Scientist: An arginine sits among leucines and acidic residues on a helix of GrdX, from Peptostreptococcus. That surface is the target of this antibody Fv.

The target sequence is MDFTIVTNNTIVKDNYENIIFVEGDFFDVLLEVRSCIHLGHELISYPLGASIRMMYSPIRSILIGKELKAIDENSIEVIENSIEKYKVTMGERNVDERNRRDYEVIDYELIKSAIYENDFINEIL

The starting design is VH: QVELVQSGAEVKKPGESLKISCKGSGYEFDYYIIGWVRQAPGKGLEWMGEIQPKNSKTEYSPSFQGQVTISADKSISTAYLQWSSLKASDTAMYYCARQEYPSGIMRYWGQGTLVTVSS VL: DIALTQPASVSGSPGQSITISCTGTSSDVRLLDTVSWYQQHPGKAPKLMIYEVSTRRSGVSNRFSGSKSGNTASLTISGLQAEDEADYYCSSSDSSTGIVVFGGGTKLTVL

The two are predicted to dock like this:
């Protein structure tokens, strides 16, 4: 599937052209993805981090489909649940800004893997 | 940096037509809604309606349905607000804003276009 | 029809805290889950201050906070300062129609 990267990671911005750059933190990336999905983009990668430490990251990159289609109800369910889970998990906690650069590097490696998986699936299909 | 730049102030007479513009830059125009907001002199903000650039779908506030036309030309990243016949009561400041969907959050606003309609 | 009701004006002295209310006419409390607050100084475009009820926009002072309870959202400004004198608007959208609504606005005067 052709994709767009929704990201607040400057390393991702510097290495990919097909991006939506978000000024803000992880929550703002989630809200941006919510808006895109409600307008007809499909969610490709999972929005939340795999661990509590990754939930405290200020940095996130998420893949969405580039093509505008009929609204995908599964994508809506996933992004809305992800936003609610983020709010519950973070509460009034602050993101771990001190380690921002480490999170940027980790996020860049993760998004490269997600792109590779997406491109591999496209070759088989 | 996201920027919305509106066309300049207008002085018109009742019955004249008018089309004002809002040009977006610094972002993917098709990914966001453009909303239009009216503010009459000394009055509050009134949402007039919106356009989805991807399919030109519009929604209007019931108060403005049939009163104005919202349109866009996505090839030049520009939205429009248009009257076929202005009234003196159309005298107001008109803002465009980049609107998130479906929350309606308006993070970025144009500078406003003052429209004065008088005989 | 969805409407958001705000007091027409509020006032306070420097250093005090004030609260501006925003009450919906619908019993669907989810309407207020996406409430945003805008500040407008005379002659300027509105500026987003708070979104998603309580999330402060980057660069907005922590003296500004948002909350909701039932069908009422609230903007609280602590440590009131002269530059806080402005008009304040709440806004939300009806998820079933996509229609956005602004409250009538509240003029804050700092005495």
């Amino acid at each position: 599937m052709d994709f767009t990267i929704v990201t607040n990671n400057t390393i991702v911005k510097d290495n990919y052209e097909n991006i939506i750059f978000v000024e803000g933190d992880f929550f703002d990336v989630l809200l941006e993805v919510r808006s895109c999905i409600h307008l007809g983009h499909e969610l490709i990668s999972y929005p939340l981090g795999a661990s509590i430490r990754m939930m405290y990251s200020p940095i996130r990159s998420i893949l969405i489909g580039k093509e505008l289609k009929a609204i995908d109800e599964n994508s809506i369910e996933v992004i809305e649940n992800s936003i609610e889970k983020y709010k519950v998990t973070m509460g009034e906690r602050n993101v771990d800004e001190r380690n921002r650069r480490d999170y940027e590097v980790i996020d860049y490696e993760l998004i490269k893997s997600a792109i590779y998986e997406n491109d591999f699936i496209n070759e088989i299909l | 940096q996201v920027e919305l730049v509106q066309s300049g102030a207008e002085v018109k007479k009742p019955g004249e037509s008018l089309k004002i513009s809002c040009k977006g830059s610094g972002y993917e125009f098709d990914y966001y809604i453009i909303g239009w907001v009216r503010q009459a002199p000394g009055k509050g903000l009134e949402w007039m309606g919106e356009i989805q650039p991807k399919n030109s779908k519009t929604e209007y506030s019931p108060s403005f349905q049939g009163q104005v036309t919202i349109s866009a030309d996505k090839s030049i990243s520009t939205a429009y607000l248009q009257w076929s016949s202005l009234k003196a009561s159309d005298t107001a400041m008109y803002y465009c804003a980049r609107q998130e969907y479906p929350s309606g959050i308006m993070r970025y606003w144009g500078q406003g276009t003052l429209v004065t309609v008088s005989s | 029809d969805i409407a958001l009701t705000q007091p027409a004006s509020v006032s306070g002295s420097p250093g005090q805290s004030i609260t501006i209310s925003c009450t919906g006419t619908s019993s669907d409390v989810r309407l207020l889950d996406t409430v945003s607050w805008y500040q407008q100084h005379p002659g300027k475009a509105p500026k987003l201050m708070i979104y998603e009820v309580s999330t402060r926009r980057s660069g907005v002072s922590n003296r500004f906070s948002g909350s909701k309870s039932g069908n009422t959202a609230s903007l609280t400004i602590s440590g009131l300062q002269a530059e806080d004198e402005a008009d304040y608007y709440c806004s939300s959208s009806d998820s079933s129609t996509g229609i956005v609504v602004f409250g009538g606005g509240t003029k804050l005067t700092v005495l």

How do they meet?

Colleague: The structures and binding effects are all computed, and confirming them would take experiments. HC and LC mark the binder's heavy and light chains, each numbered sequentially. Your arginine is target R34, which joins target K87 in salt bridges to LC E52. Target D28 pairs with HC R107 and LC Y51, while HC Y31 rests against target T4, I20 and H41.

Scientist: What does HC S103->K do?

Colleague: Predicted binding is greatly reduced. This CDR-H3 serine only grazes target R34. Lysine adds length and positive charge beside that arginine, either of which could hurt, but the variant has no reliable pose to inspect.

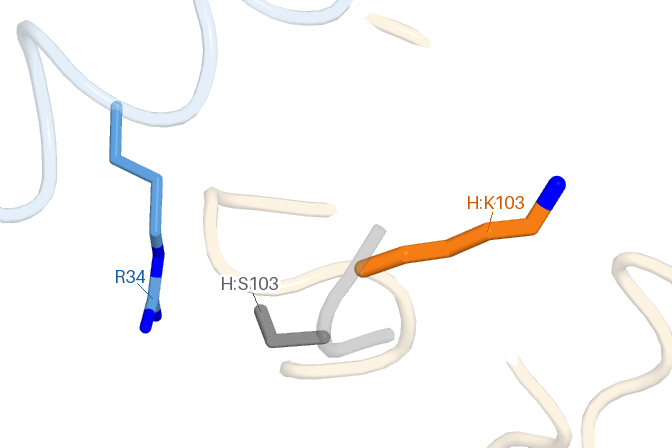
HC S103->K is overlaid on the earlier pose near target R34, with the old side chain gray, the new one orange and target residues blue. In every panel, a dashed line is a polar contact in that particular model; the description keeps to bonds found in a majority of the models.

Scientist: And HC S103->M?

Colleague: It too is predicted to weaken binding sharply, again without a dependable pose. Methionine is neutral, so repulsion from target R34 cannot explain both results. Limited room for a long side chain would fit both.

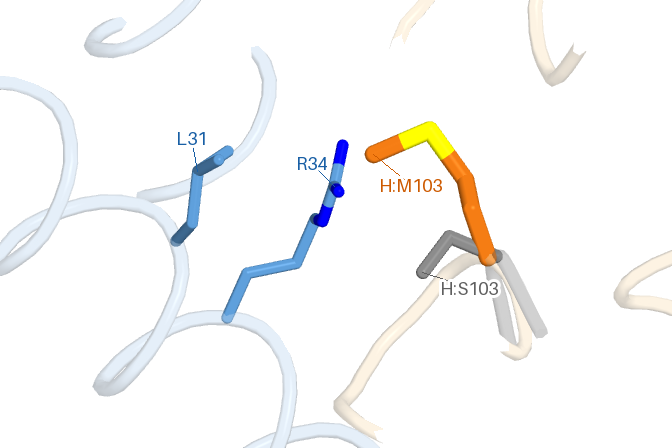
HC S103->M is overlaid on the earlier pose beside target L31 and R34.

Scientist: What about HC Y31->E, in CDR-H1?

Colleague: Predicted binding falls steeply. The tyrosine hydrogen-bonds to target T4 and lies against T4, I20 and H41. Glutamate's placement is uncertain, but a charged carboxylate is probably a poor substitute for a ring on this partly nonpolar patch.

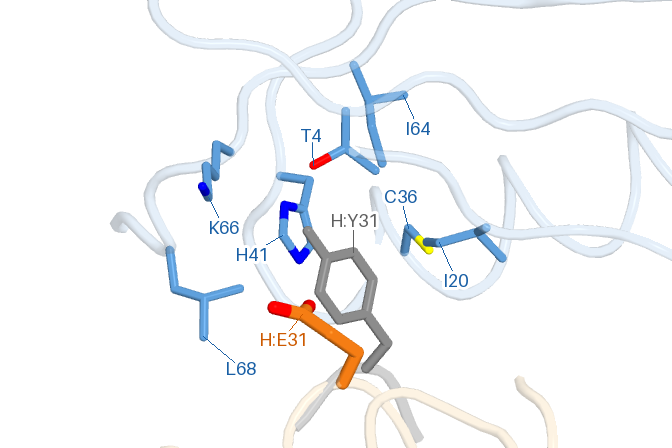
HC Y31->E is overlaid on the earlier pose among target residues including T4, I20 and H41.

Scientist: How does HC R107->F + LC E52->L fare?

Colleague: The pair greatly reduces predicted binding. It removes the charges that link HC R107 to target D28 and LC E52 to target R34 and K87, and no trustworthy pose emerges. Nonpolar side chains cannot replace those salt bridges, though this variant cannot apportion the loss.

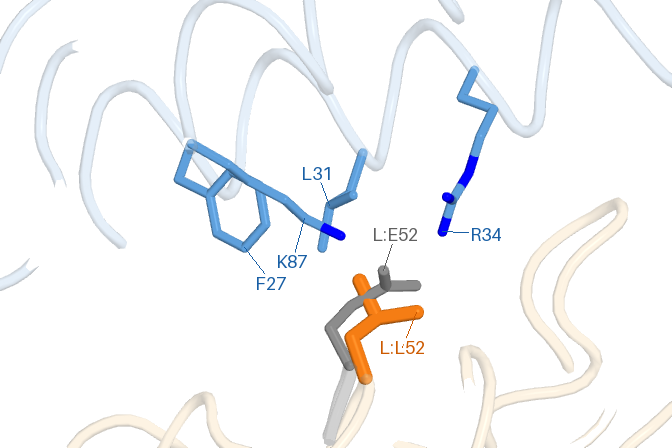
LC E52->L is overlaid on the earlier pose with target F27, L31, R34 and K87.

Scientist: What happens with LC E52->S alone?

Colleague: Binding is predicted to be much weaker. Besides its salt bridges, this CDR-L2 glutamate leans against target F27 and L31. The new contacts are uncertain, but serine lacks both its charge and its reach, which likely explains the loss.

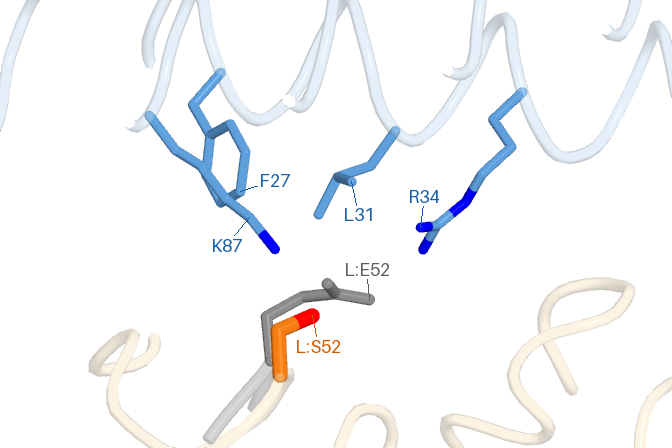
LC E52->S is overlaid on the earlier pose with target F27, L31, R34 and K87.

Scientist: And next door, LC Y51->T?

Colleague: That strongly reduces predicted binding. Although a framework residue, the tyrosine hydrogen-bonds to target D28 and contacts L31. The variant cannot be placed reliably; threonine has a hydroxyl but is presumably too short to do both jobs. The starting sequence remains the working design.

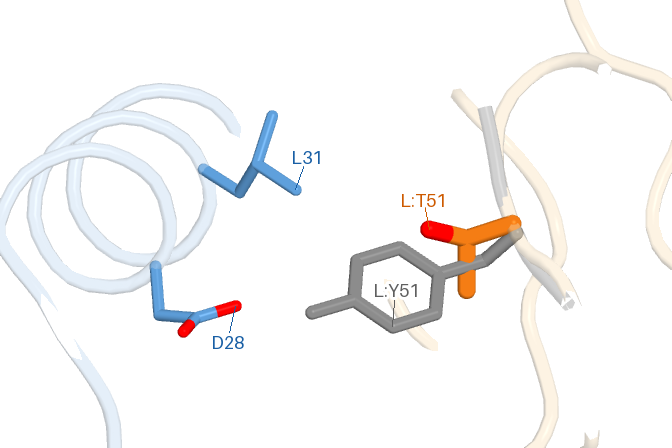
LC Y51->T is overlaid on the earlier pose beside target D28 and L31.

Scientist: What does HC Y31->F give?

Colleague: Predicted binding is improved, and this becomes the working design. Phenylalanine gives up the hydrogen bond to target T4 but keeps the packing against T4, I20 and H41. The ring seems to be what matters. A hydroxyl can cost more to strip of water than its hydrogen bond repays.

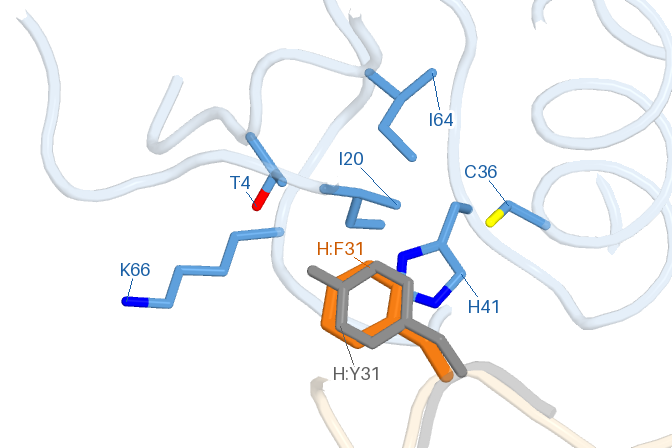
HC Y31->F is shown among target residues including T4, I20 and H41.

Scientist: What about HC I105->G?

Colleague: It is predicted to weaken binding severely. This CDR-H3 isoleucine only brushes target L31 and R34, and the variant has no credible pose, so contacts do not explain the drop. Glycine may loosen a loop that isoleucine helps to shape.

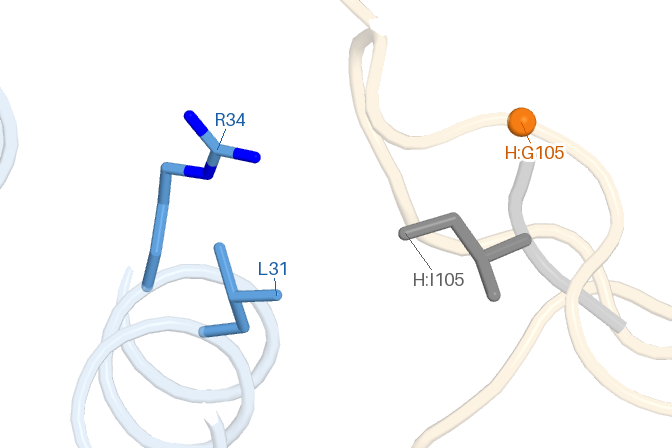
HC I105->G is shown near target L31 and R34.

Scientist: And HC Q52->N + HC Y101->K?

Colleague: Together they improve predicted binding, and both enter the working design. In CDR-H2, glutamine rests on target L39, whereas asparagine only skims L39 and L68. At HC 101, lysine keeps the backbone hydrogen bond to target S35 but loses the ring's packing against H38 and L39. Meanwhile, HC P102 gains contact with target R34. The loop may settle better, but neither change can be credited alone.

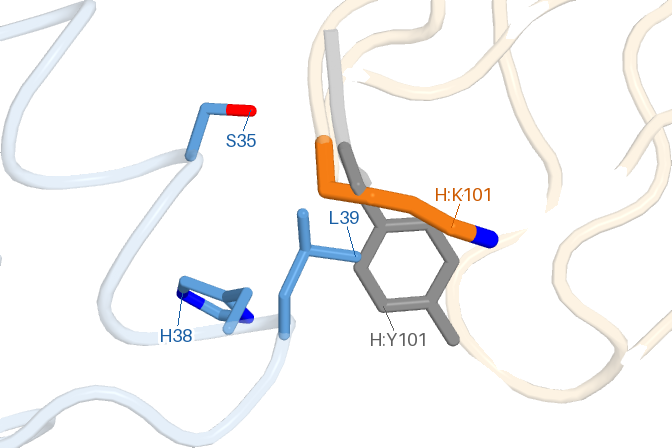
HC Y101->K is shown with target S35, H38 and L39.

Scientist: How about HC E100->L?

Colleague: This is predicted to strengthen binding, and it is carried forward. The CDR-H3 glutamate sits close to the like charge of target E32, whereas leucine nestles against E32 and S35. Relief from repulsion and the added packing plausibly outweigh a lost contact between HC E28 and target I20.

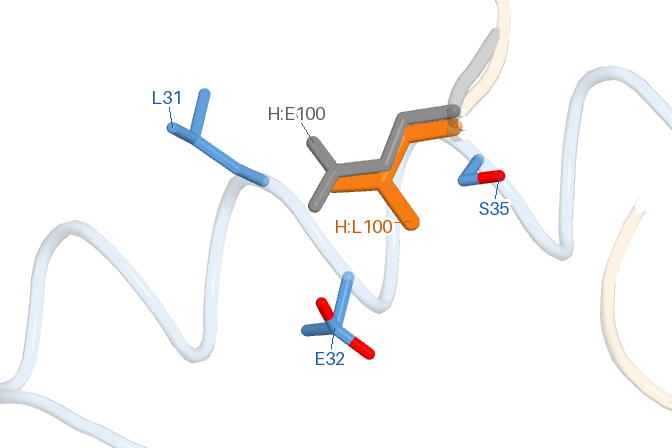
HC E100->L is shown with target L31, E32 and S35.

Scientist: What comes of HC I33->G + HC N55->I?

Colleague: Predicted binding is reduced, so neither is kept. Glycine loses the CDR-H1 isoleucine's hold on target L39, and the new CDR-H2 isoleucine touches target L68 less than asparagine does. Other losses include HC K54's hydrogen bond to the target K66 backbone. HC N52 and HC K101 gain packing against target L39 and H38 respectively, apparently too little to compensate.

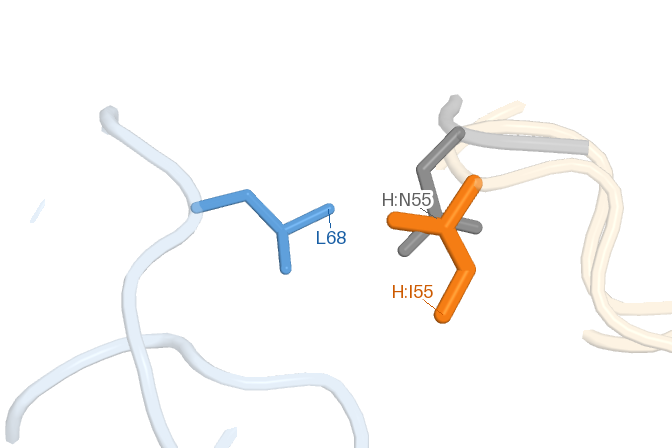
HC N55->I is shown beside target L68.

Scientist: What does LC E52->S do in the present working design?

Colleague: Once more, predicted binding is greatly reduced and the pose is uncertain. The heavy-chain gains do not appear to make the salt bridges to target R34 and K87 dispensable.

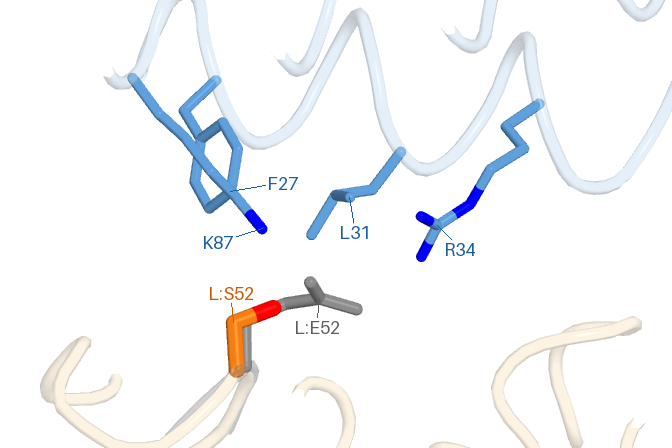
LC E52->S is overlaid on the earlier pose near target F27, L31, R34 and K87.

Scientist: And HC N52->Q + HC L100->R?

Colleague: They are predicted to weaken binding greatly. Yet the restored glutamine packs against target L39 and hydrogen-bonds to its backbone, while arginine trades leucine's packing against target E32 for a salt bridge and still contacts S35. HC K54 does lose its bond to target K66, but the contacts hardly explain so large a loss. An added salt bridge is no guarantee of a better prediction.

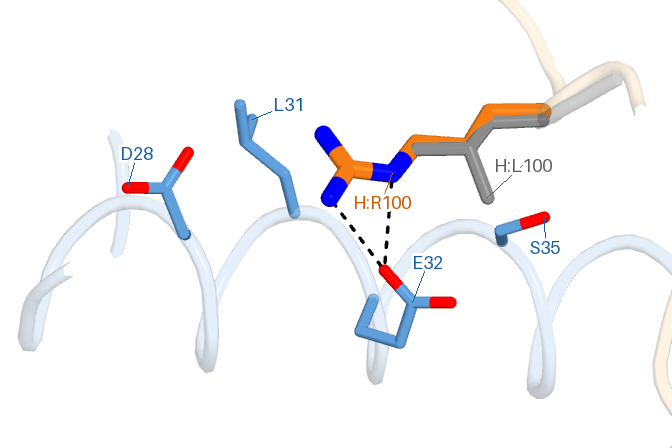
HC L100->R is shown with target D28, L31, E32 and S35.

Scientist: What about HC L100->D?

Colleague: It reduces predicted binding. Leucine's packing against target E32 and S35 gives way to glancing contacts with L31, R34 and S35. HC S103 gains a hydrogen bond to target R34, but losses include the salt bridge from LC R57 to target E23. Leucine outperforms both acidic residues, suggesting this spot prefers neutral packing.

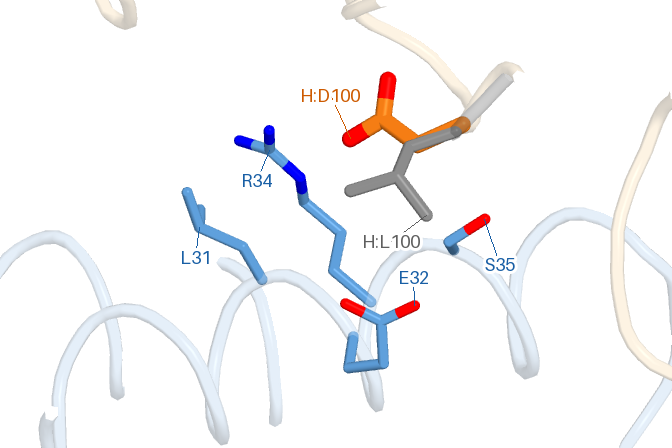
HC L100->D is shown with target L31, E32, R34 and S35.

Scientist: How does HC F31->L compare?

Colleague: Binding is predicted to weaken, so phenylalanine stays. Leucine keeps contact with target I20 but loses T4 and H41, and some packing elsewhere slips too. Being nonpolar seems insufficient here; a broad ring probably spans the patch better.

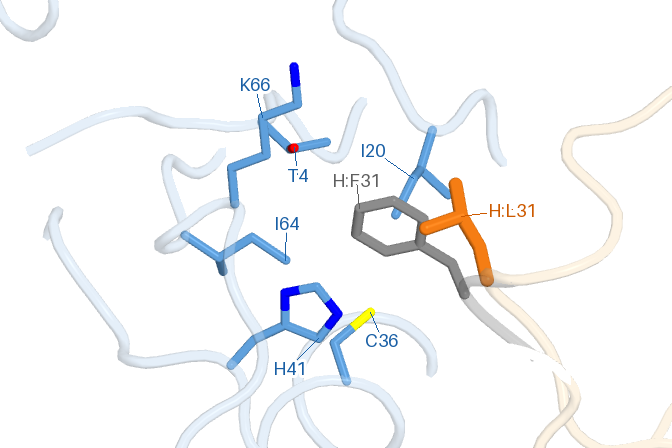
HC F31->L is shown among target residues including T4, I20 and H41.

Scientist: And HC K54->Y?

Colleague: Predicted binding is essentially unchanged, and the working design keeps lysine. Tyrosine still lies against target L68 but lacks the hydrogen bond to the K66 backbone. HC N55 and HC K101 also lose their packing against target L68 and L39. This CDR-H2 position seems tolerant, and its hydrogen bond looks dispensable.

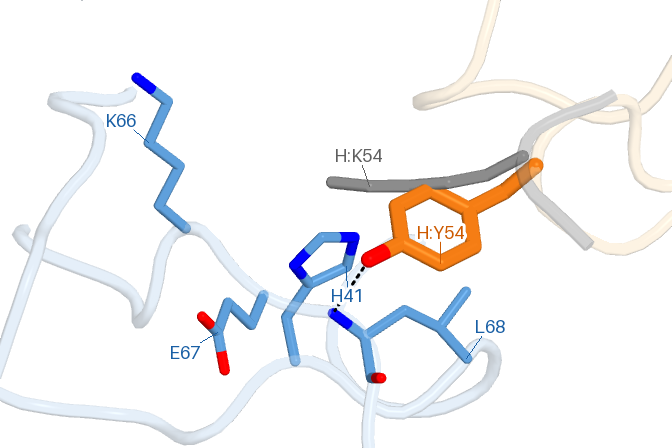
HC K54->Y is shown with target H41, K66, E67 and L68.

Scientist: Which design is best overall?

Colleague: The one carrying HC Y31->F + HC Q52->N + HC E100->L + HC Y101->K. Its predicted binding is greatly improved over the start, and its interface is modelled with confidence.

Its sequence is VH: QVELVQSGAEVKKPGESLKISCKGSGYEFDFYIIGWVRQAPGKGLEWMGEINPKNSKTEYSPSFQGQVTISADKSISTAYLQWSSLKASDTAMYYCARQLKPSGIMRYWGQGTLVTVSS VL: DIALTQPASVSGSPGQSITISCTGTSSDVRLLDTVSWYQQHPGKAPKLMIYEVSTRRSGVSNRFSGSKSGNTASLTISGLQAEDEADYYCSSSDSSTGIVVFGGGTKLTVL

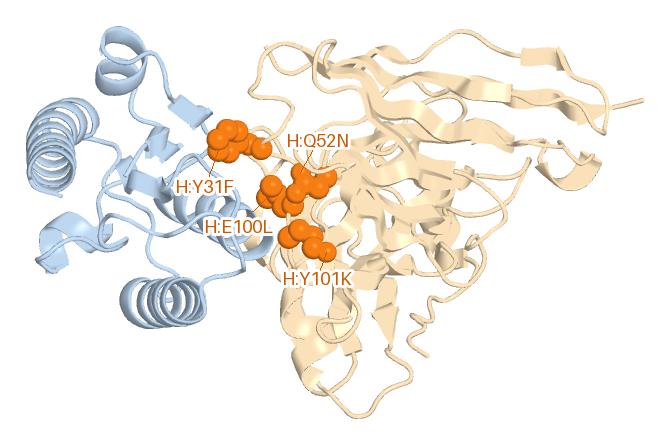
The whole final complex shows the target in pale blue and the binder in pale orange, with side chains that differ from the start as orange spheres.

Scientist: So what does this target want from a binder?

Colleague: The predictions favor an aromatic ring without a hydroxyl at HC 31, covering target T4, I20 and H41, and a nonpolar leucine at HC 100, against target E32 and S35. They favor keeping LC E52 for target R34 and K87, and LC Y51 for target D28 and L31. HC N52 with HC K101, HC I33 against target L39, and HC R107 bridging target E23 and D28 also belong to the best design, though their evidence comes only from paired changes.

They disfavor long side chains at HC 103, glycine at HC 105, acidic residues at HC 31 or HC 100, and shortening LC Y51 or LC E52. Overall, they favor preserving the light chain's polar anchors while fitting nonpolar heavy-chain side chains closely to the target.